A binder for this site has to solve two chemical problems at once. The surface is largely helical and mixes small or oily side chains with many acidic ones, so covering the nonpolar parts brings a binder close to charges that need water or a partner. The target was the head-to-tail stopper from an unclassified Caudoviricetes phage, possibly just one domain of it, and the binder was an 83-residue minibinder. All structures and effects here were computed by comparing predicted interfaces, and none was measured.

Target sequence: MQRNDLEADVVGAALNGDKILVLADTRDVVRPIFETIADAFQGDDGKVMDGVTIRRQNGRERIELRNGSRITFGTVRRPDSLRGLIADRVYTPDGTKVEVLRILEAVTITSPTAATLLYGIRVEA

Starting binder, the first lead: MKEANKKLVEEALKNMSKSEIASLFRRPLEALKEGKELSPEEKKIFLRFLFRSSGVKAEKYLDEFVEDWDEVQKMGEEYLKEN

Modelled complex:
Amino acid sequence: MQRNDLEADVVGAALNGDKILVLADTRDVVRPIFETIADAFQGDDGKVMDGVTIRRQNGRERIELRNGSRITFGTVRRPDSLRGLIADRVYTPDGTKVEVLRILEAVTITSPTAATLLYGIRVEA
Amino acid sequence: MKEANKKLVEEALKNMSKSEIASLFRRPLEALKEGKELSPEEKKIFLRFLFRSSGVKAEKYLDEFVEDWDEVQKMGEEYLKEN
């Protein structure tokens, strides 16, 4: 899926109450994804909505909703940091190494509806 | 819903890809099948993403769209059926 499709799918999953992990190859890729998604939880005045917590700390970005949803952001470059996470949906780049994909299987093992979704660049029509 | 507001939703749907619309509209509906309903705040999150991603300026009217939520949902679902 393209990046705009990714962000829409993440917002939709959050409204569904899912626990979400969004991964990218580098911080320079994940940071804009986080900023676009986080923008939906703020008004034009920059005020975060009731029932939403946004953690903007670099390397520890997270969005939490009162409905129980959590969006965690990270990179595939530190696989050990992914161990022990729990998610219903994981978004990871095309070409994610098999060793990382195996960790993501463990991350999703407790969810009966879990999915790991690959995303990348596609040609626009 | 007001005709002007219908046009804003139509413009937003036109400016987004079908896969974006499907991702945004269908997933919350799966939760509704289990007896859940989005709060007014959650509806605003949906609407902000819809309008900001599509480049349509509608922040002033979000409360009106929350009040007309069923029609917004119906418009999105009908668009997906026909496109």

The first mutant changed the binder's phenylalanine 49 to histidine, and predicted binding got much worse. Phe49, in the third helix, had rested against target Glu7, Ala8, Val11 and Ala40. With histidine, the binder could not be placed reliably. A smaller, more polar ring was probably a poor match for this mostly nonpolar patch, and the lead stayed unchanged.

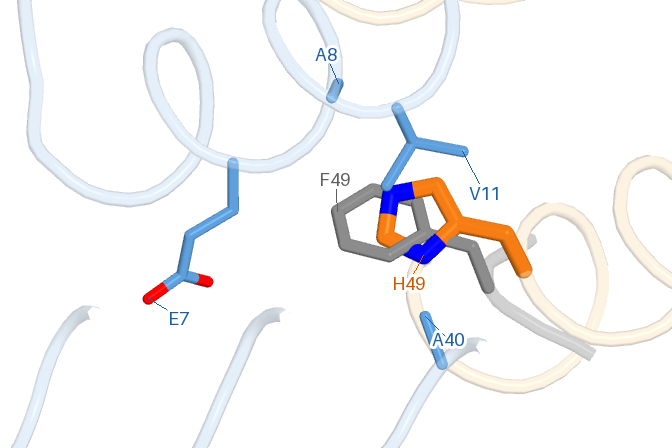
Phenylalanine 49 to histidine near target Glu7, Ala8, Val11 and Ala40, with the old side chain gray, the new one orange and target residues blue. Dashes in these pictures mark polar contacts in a single prediction; the discussion ignores those that don't recur across predictions.

When glutamate 11 to lysine, glutamate 20 to tryptophan, glutamate 41 to isoleucine and arginine 52 to lysine were modeled together, the complex was stabilized. Binder position 11 had no lasting contact either way. Trp20 lay on target Ala8, its backbone hydrogen bonding to Asp5, while Ile41 removed a negative charge near target Asp50. Lys52 kept the salt bridge to target Asp39 but gave up the one to Asp44. Removing acids near an acidic surface plausibly helped, though no substitution could be credited alone. This mutant became the current lead.

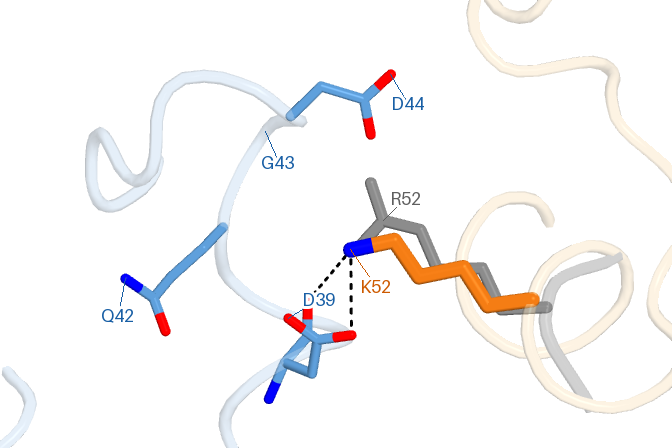
Arginine 52 to lysine beside target Asp39, Gln42, Gly43 and Asp44.

For the mutant combining leucine 38 to arginine, phenylalanine 49 to leucine and lysine 52 to tyrosine, predicted affinity fell sharply. The lead had used Leu38 against target Leu15, Phe49 against the Val11 patch and Lys52 against Asp39. With all three replaced, no dependable arrangement emerged, so the damage could not be apportioned. None was kept.

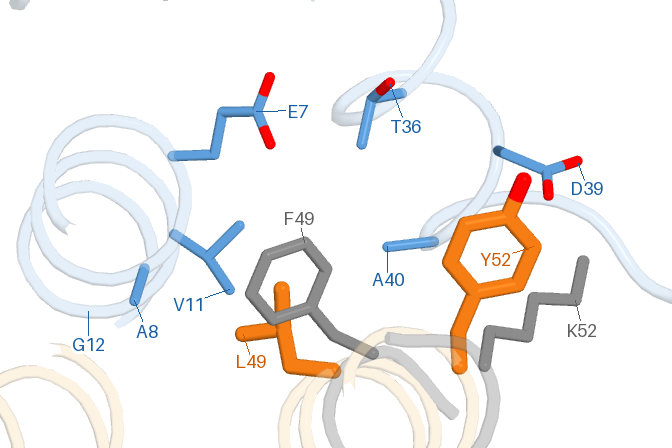
Phenylalanine 49 to leucine and lysine 52 to tyrosine, laid onto the lead's pose near target Val11, Asp39 and Ala40.

The leucine 38 to tyrosine mutant was predicted to bind far more tightly than the current lead. This binder loop residue still covered target Leu15, and now also hydrogen bonded to Asn16. Tyrosine probably suited the spot because it offers both a nonpolar ring and a polar tip. Elsewhere, binder Arg27 switched its salt bridge from target Asp18 to Asp9, and binder Ile45 reached target Leu65. Tyr38 was carried forward.

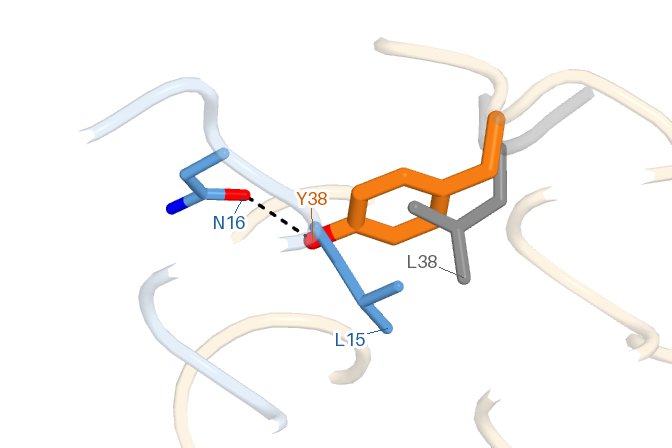
Leucine 38 to tyrosine beside target Leu15 and Asn16.

Against this new lead, arginine 27 to lysine with arginine 48 to glutamate and serine 53 to threonine came out much weaker in the prediction. Lys27, in the binder's second helix, lost the salt bridge and hydrogen bond to target Asp9. Glu48 retained only target Met49, letting go of Ala40, Gln42 and Gly43, and it added an acid to the face meeting an acidic target. Position 53 stayed out of steady contact. The set was dropped.

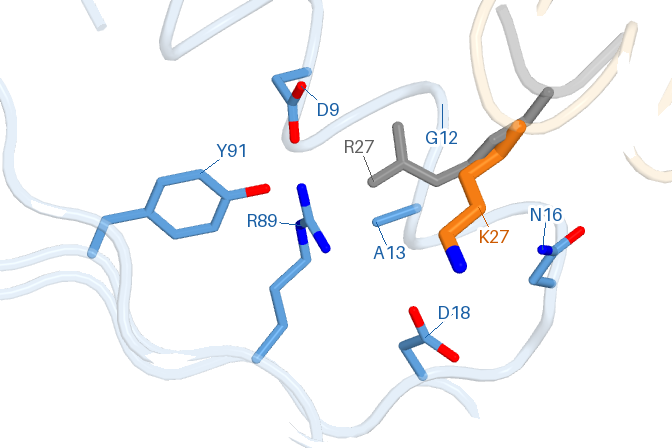
Arginine 27 to lysine among target Asp9, Gly12, Ala13, Asn16 and Arg89.

With arginine 27 to lysine alone, predicted binding got worse, though less severely. Lysine still lay over target Gly12 and Asn16 and remained near the like charge of Arg89, but it no longer engaged Asp9. Positive charge was apparently not enough: arginine's flat guanidinium group can donate hydrogen bonds in several directions. The milder loss suggested that the other substitutions had added to the previous mutant's decline. Arg27 stayed.

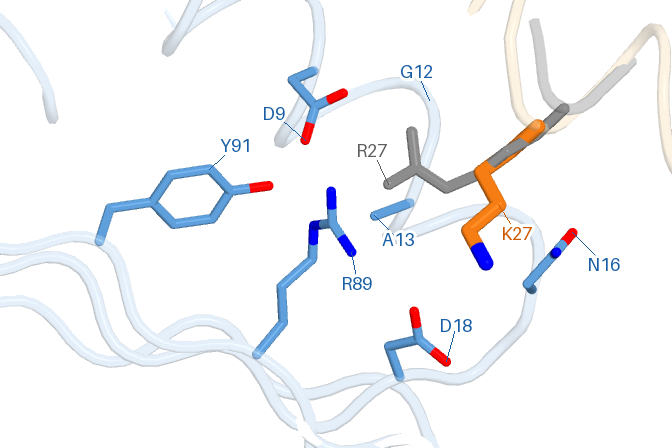
Arginine 27 to lysine as a single substitution, with target Asp9, Gly12, Asn16 and Arg89.

Modeling glutamate 42 to threonine, tyrosine 61 to glutamate and glutamine 73 to methionine together stabilized the complex. Binder Thr42 stayed on target Leu15 but lost the glutamate's hydrogen bond to Asn67, and positions 61 and 73, in the fourth helix, made no steady contact. Binder Pro28, Ile41 and Ile45 picked up target Leu15, Arg66 and Val52, respectively, while binder Arg48 lost its hydrogen bond to Gln42. Better nonpolar seating may have outweighed the losses, but the contacts did not identify a responsible substitution. All three entered the lead.

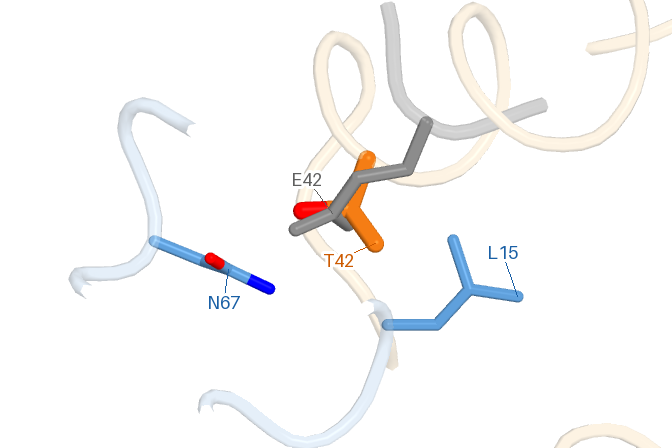
Glutamate 42 to threonine near target Leu15 and Asn67.

For the isoleucine 41 to leucine mutant, predicted affinity stayed about level. Binder Ile41 had lain against target Asp50 and Arg66, and leucine touched Gly51 and Arg66 instead. These loop residues seemed to accommodate either branching pattern in a side chain of this size. The current lead kept isoleucine.

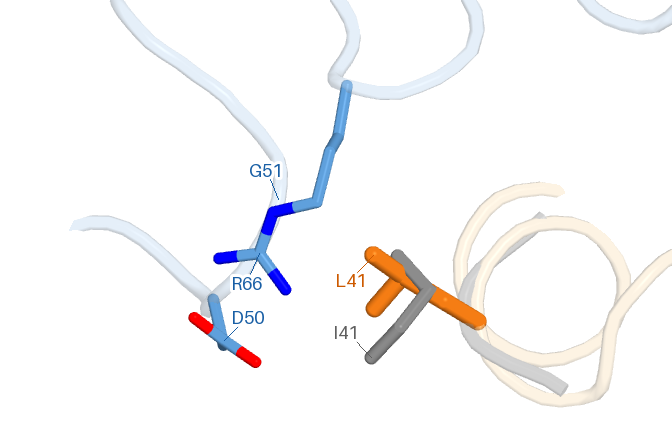
Isoleucine 41 to leucine beside target Asp50, Gly51 and Arg66.

A mutant carrying arginine 27 to histidine, phenylalanine 46 to isoleucine and lysine 52 to alanine was predicted to bind far less tightly. His27 hydrogen bonded to target Asn16 but lost Asp9. Ile46 still touched target Leu15, whereas Ala52 fell short of Ala40, by then Lys52's only partner. The contacts newly gained by binder Pro28, Ile41 and Ile45 also vanished. Losing Asp9 echoed the lysine result, although any of the three could have contributed. The lead was retained.

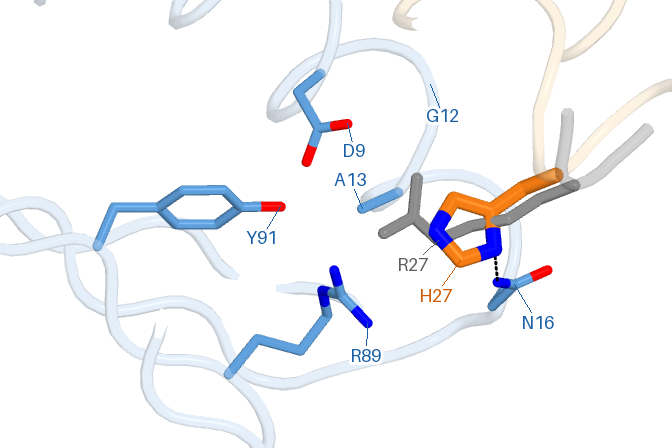
Arginine 27 to histidine among target Asp9, Gly12, Ala13 and Asn16.

Lysine 52 to isoleucine, set against the current lead, was computed to be roughly equivalent. Both binder side chains simply leaned on target Ala40. Lysine no longer formed a salt bridge in this lead, which probably explained why its charge was dispensable. Lys52 remained.

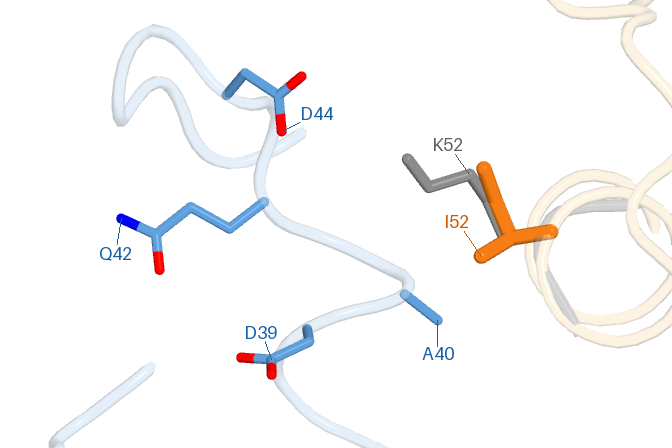
Lysine 52 to isoleucine near target Asp39, Ala40, Gln42 and Asp44.

When it came to serine 23 to tyrosine, arginine 27 to isoleucine, phenylalanine 49 to serine and lysine 52 to isoleucine, predicted binding got much worse. The complex had no trustworthy geometry. Since Ile52 alone had been tolerated, suspicion fell on the others, which put a bulky ring where Ser23 met target Ala8 and Asp9, removed the Asp9 salt bridge and stripped the ring from the Val11 patch. The mutant was discarded.

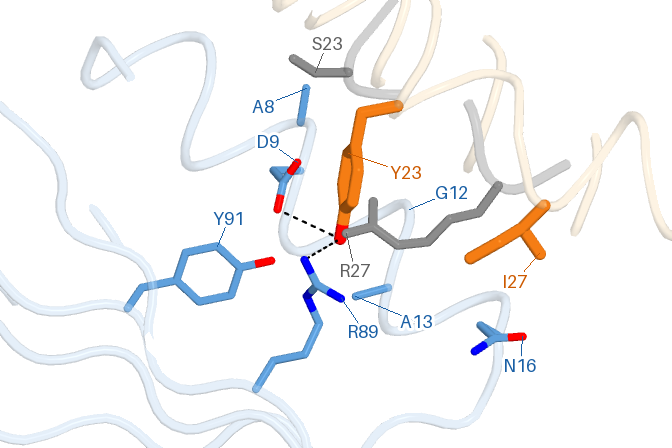
Arginine 27 to isoleucine and serine 23 to tyrosine near target Ala8, Asp9, Gly12 and Asn16.

When tryptophan 20 to glutamate, tyrosine 38 to leucine, lysine 52 to arginine and serine 53 to threonine were modeled, the complex was strongly destabilized. The first three restored starting residues. Glu20 lost target Ala8, and Leu38 only grazed Leu15, with no bond to Asn16. Binder Arg27 swapped Asp9 for Asp18, and Thr53 made no steady contact. Arg52 regained salt bridges to target Asp39 and Asp44, yet these did not compensate, a reminder that attractive contacts need not add up to a better interface. Nothing was carried forward.

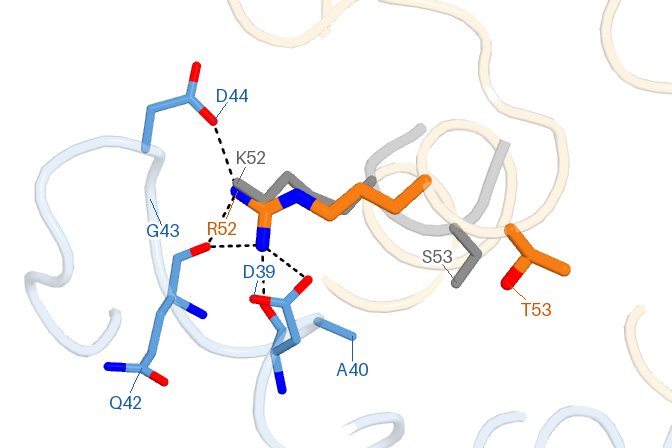
Lysine 52 to arginine and serine 53 to threonine near target Asp39, Ala40, Gln42 and Asp44.

For the serine 23 to proline mutant, predicted affinity fell. Proline touched target Ala8 and Asp9 just as serine had, but the backbone hydrogen bond from binder Trp20 to target Asp5 disappeared. Proline lacks an amide hydrogen and constrains the backbone, so it may have distorted this stretch of the second helix. Serine was kept.

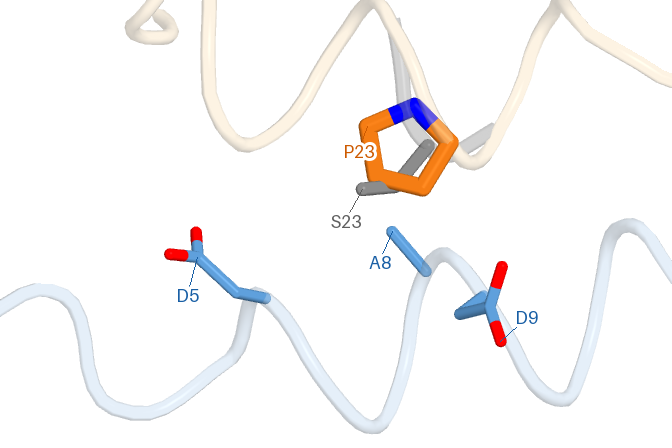
Serine 23 to proline beside target Asp5, Ala8 and Asp9.

The mutant with isoleucine 41 to valine, lysine 44 to serine and phenylalanine 46 to tyrosine was expected to bind much less tightly than the current lead. In the binder's third helix, Val41 kept target Arg66 but lost Asp50, position 44 hardly reached target Met49 before or after, and Tyr46 remained on Leu15. Burying a new hydroxyl could have been costly, but these modest contact changes did not explain so large a drop. The lead stood.

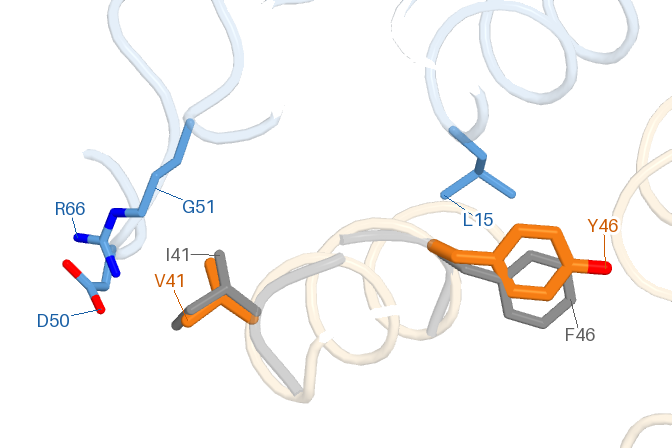
Isoleucine 41 to valine and phenylalanine 46 to tyrosine with target Leu15, Asp50, Gly51 and Arg66.

Phenylalanine 49 to leucine, alone, was computed to be far weaker than the current lead. The binder's ring had spanned target Glu7, Val11, Ala40 and Phe41, and leucine yielded no reliable complex. Since leucine is also nonpolar, and histidine also has a ring, the patch seemed to require both properties in a side chain of phenylalanine's size. Phe49 stayed.

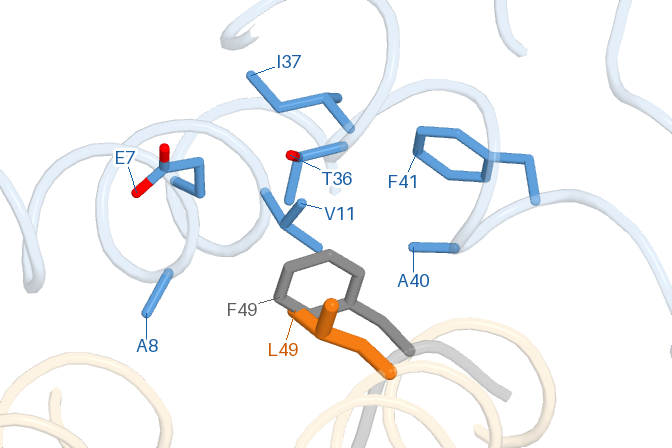
Phenylalanine 49 to leucine among target Glu7, Val11, Ala40 and Phe41.

As for tryptophan 20 to glutamate by itself, predicted binding got much worse. The backbone hydrogen bond to target Asp5 survived, but the side chain left Ala8 and lay against Asp5, bringing two acids together. Binder Ile41 and Ile45 also lost target Arg66 and Val52. Less nonpolar cover and more repulsion were the likely causes, suggesting that Trp20 had contributed to the gain when it first appeared. It was retained.

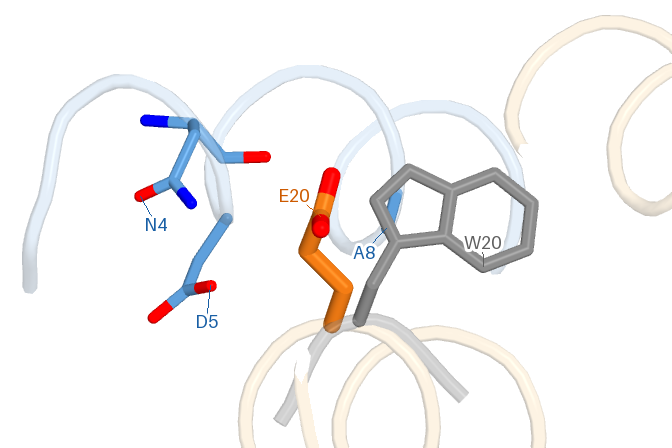
Tryptophan 20 to glutamate beside target Asn4, Asp5 and Ala8.

Modeling isoleucine 41 to methionine, lysine 44 to arginine, isoleucine 45 to serine and phenylalanine 49 to glutamine greatly destabilized the complex. No convincing placement remained. Binder Ile45 had nestled among target Leu15, Phe41, Met49, Val52 and Leu65, so making both it and Phe49 polar probably undermined the nonpolar center of the interface. Effects at the more peripheral binder positions 41 and 44 could not be separated out, and the set was dropped.

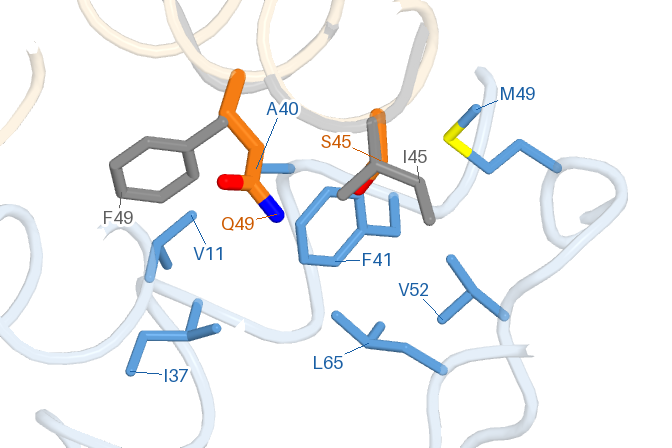
Phenylalanine 49 to glutamine and isoleucine 45 to serine with target Val11, Ala40, Phe41, Met49, Val52 and Leu65.

For the mutant combining serine 23 to asparagine, leucine 24 to isoleucine, arginine 27 to phenylalanine and isoleucine 41 to glutamate, predicted affinity fell. Asn23 added a contact with target Asp5, and Ile24 one with Ala8. Glu41 formed a salt bridge to target Arg66, though it also sat against Asp50. Phe27 lay on target Gly12, Ala13 and Arg89 but could not pair with Asp9, a loss that may have outweighed the additions. The lead was unchanged.

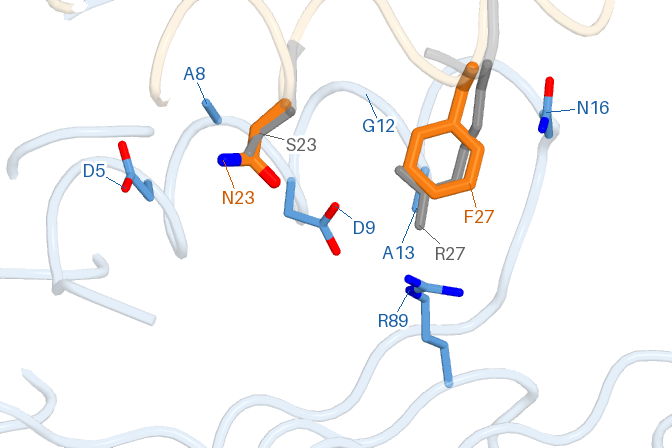
Arginine 27 to phenylalanine and serine 23 to asparagine near target Asp5, Ala8, Asp9, Gly12 and Arg89.

The phenylalanine 49 to glycine mutant was predicted to bind far less tightly than the current lead. Without a side chain, this position scarcely reached target Ala40. The binder shifted, with its Ser23 leaving target Ala8 and Asp9 and its Leu24 leaving Val11. The ring therefore seemed to help position the neighboring helix too, and it was kept.

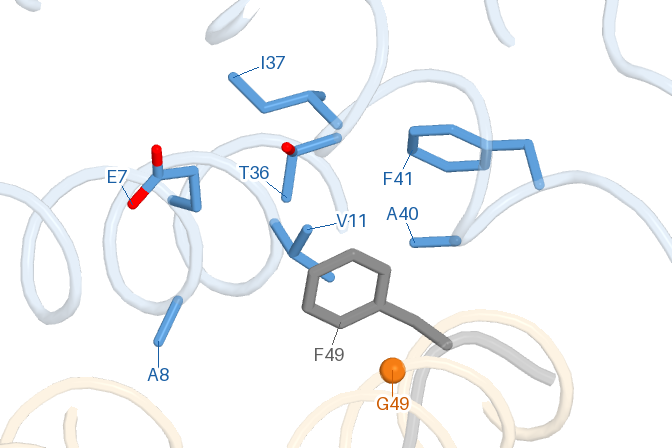
Phenylalanine 49 to glycine among target Glu7, Val11, Ala40 and Phe41.

The best design overall was the lead formed when Thr42, Glu61 and Met73 joined Lys11, Trp20, Tyr38, Ile41 and Lys52. Its interface was modeled with confidence, and it was predicted to bind far better than the starting binder.

Final sequence: MKEANKKLVEKALKNMSKSWIASLFRRPLEALKEGKEYSPITKKIFLRFLFKSSGVKAEKELDEFVEDWDEVMKMGEEYLKEN

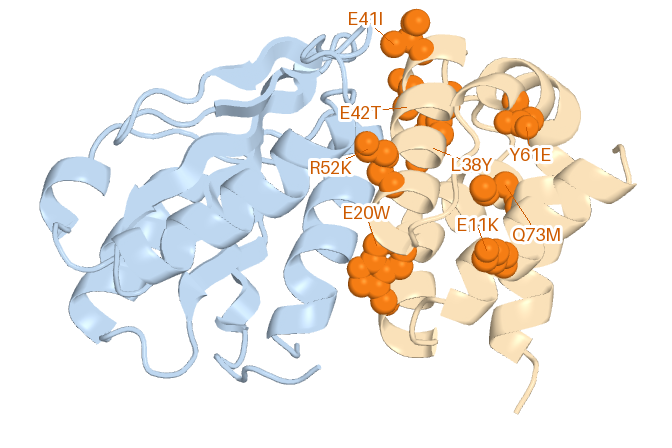
The whole final complex, with the target pale blue, the binder pale orange and side chains that differ from the start as orange spheres.

The predictions favored a nonpolar center with well-placed polar partners around it. On the binder, that meant phenylalanine at 49 over target Val11, Ala40 and Phe41, arginine at 27 paired with Asp9, tyrosine at 38 joining Leu15 to Asn16, and tryptophan at 20 over Ala8. Binder Ile45 and Phe46 covered the target's Leu15 region, although neither was tested alone. There was more freedom at binder position 41, which accepted isoleucine or leucine, and at 52, which accepted lysine or isoleucine. The predictions argued against smaller or more polar residues at 49, replacing Arg27 even with lysine, proline at 23, and an acid at 20 facing the target's Asp5.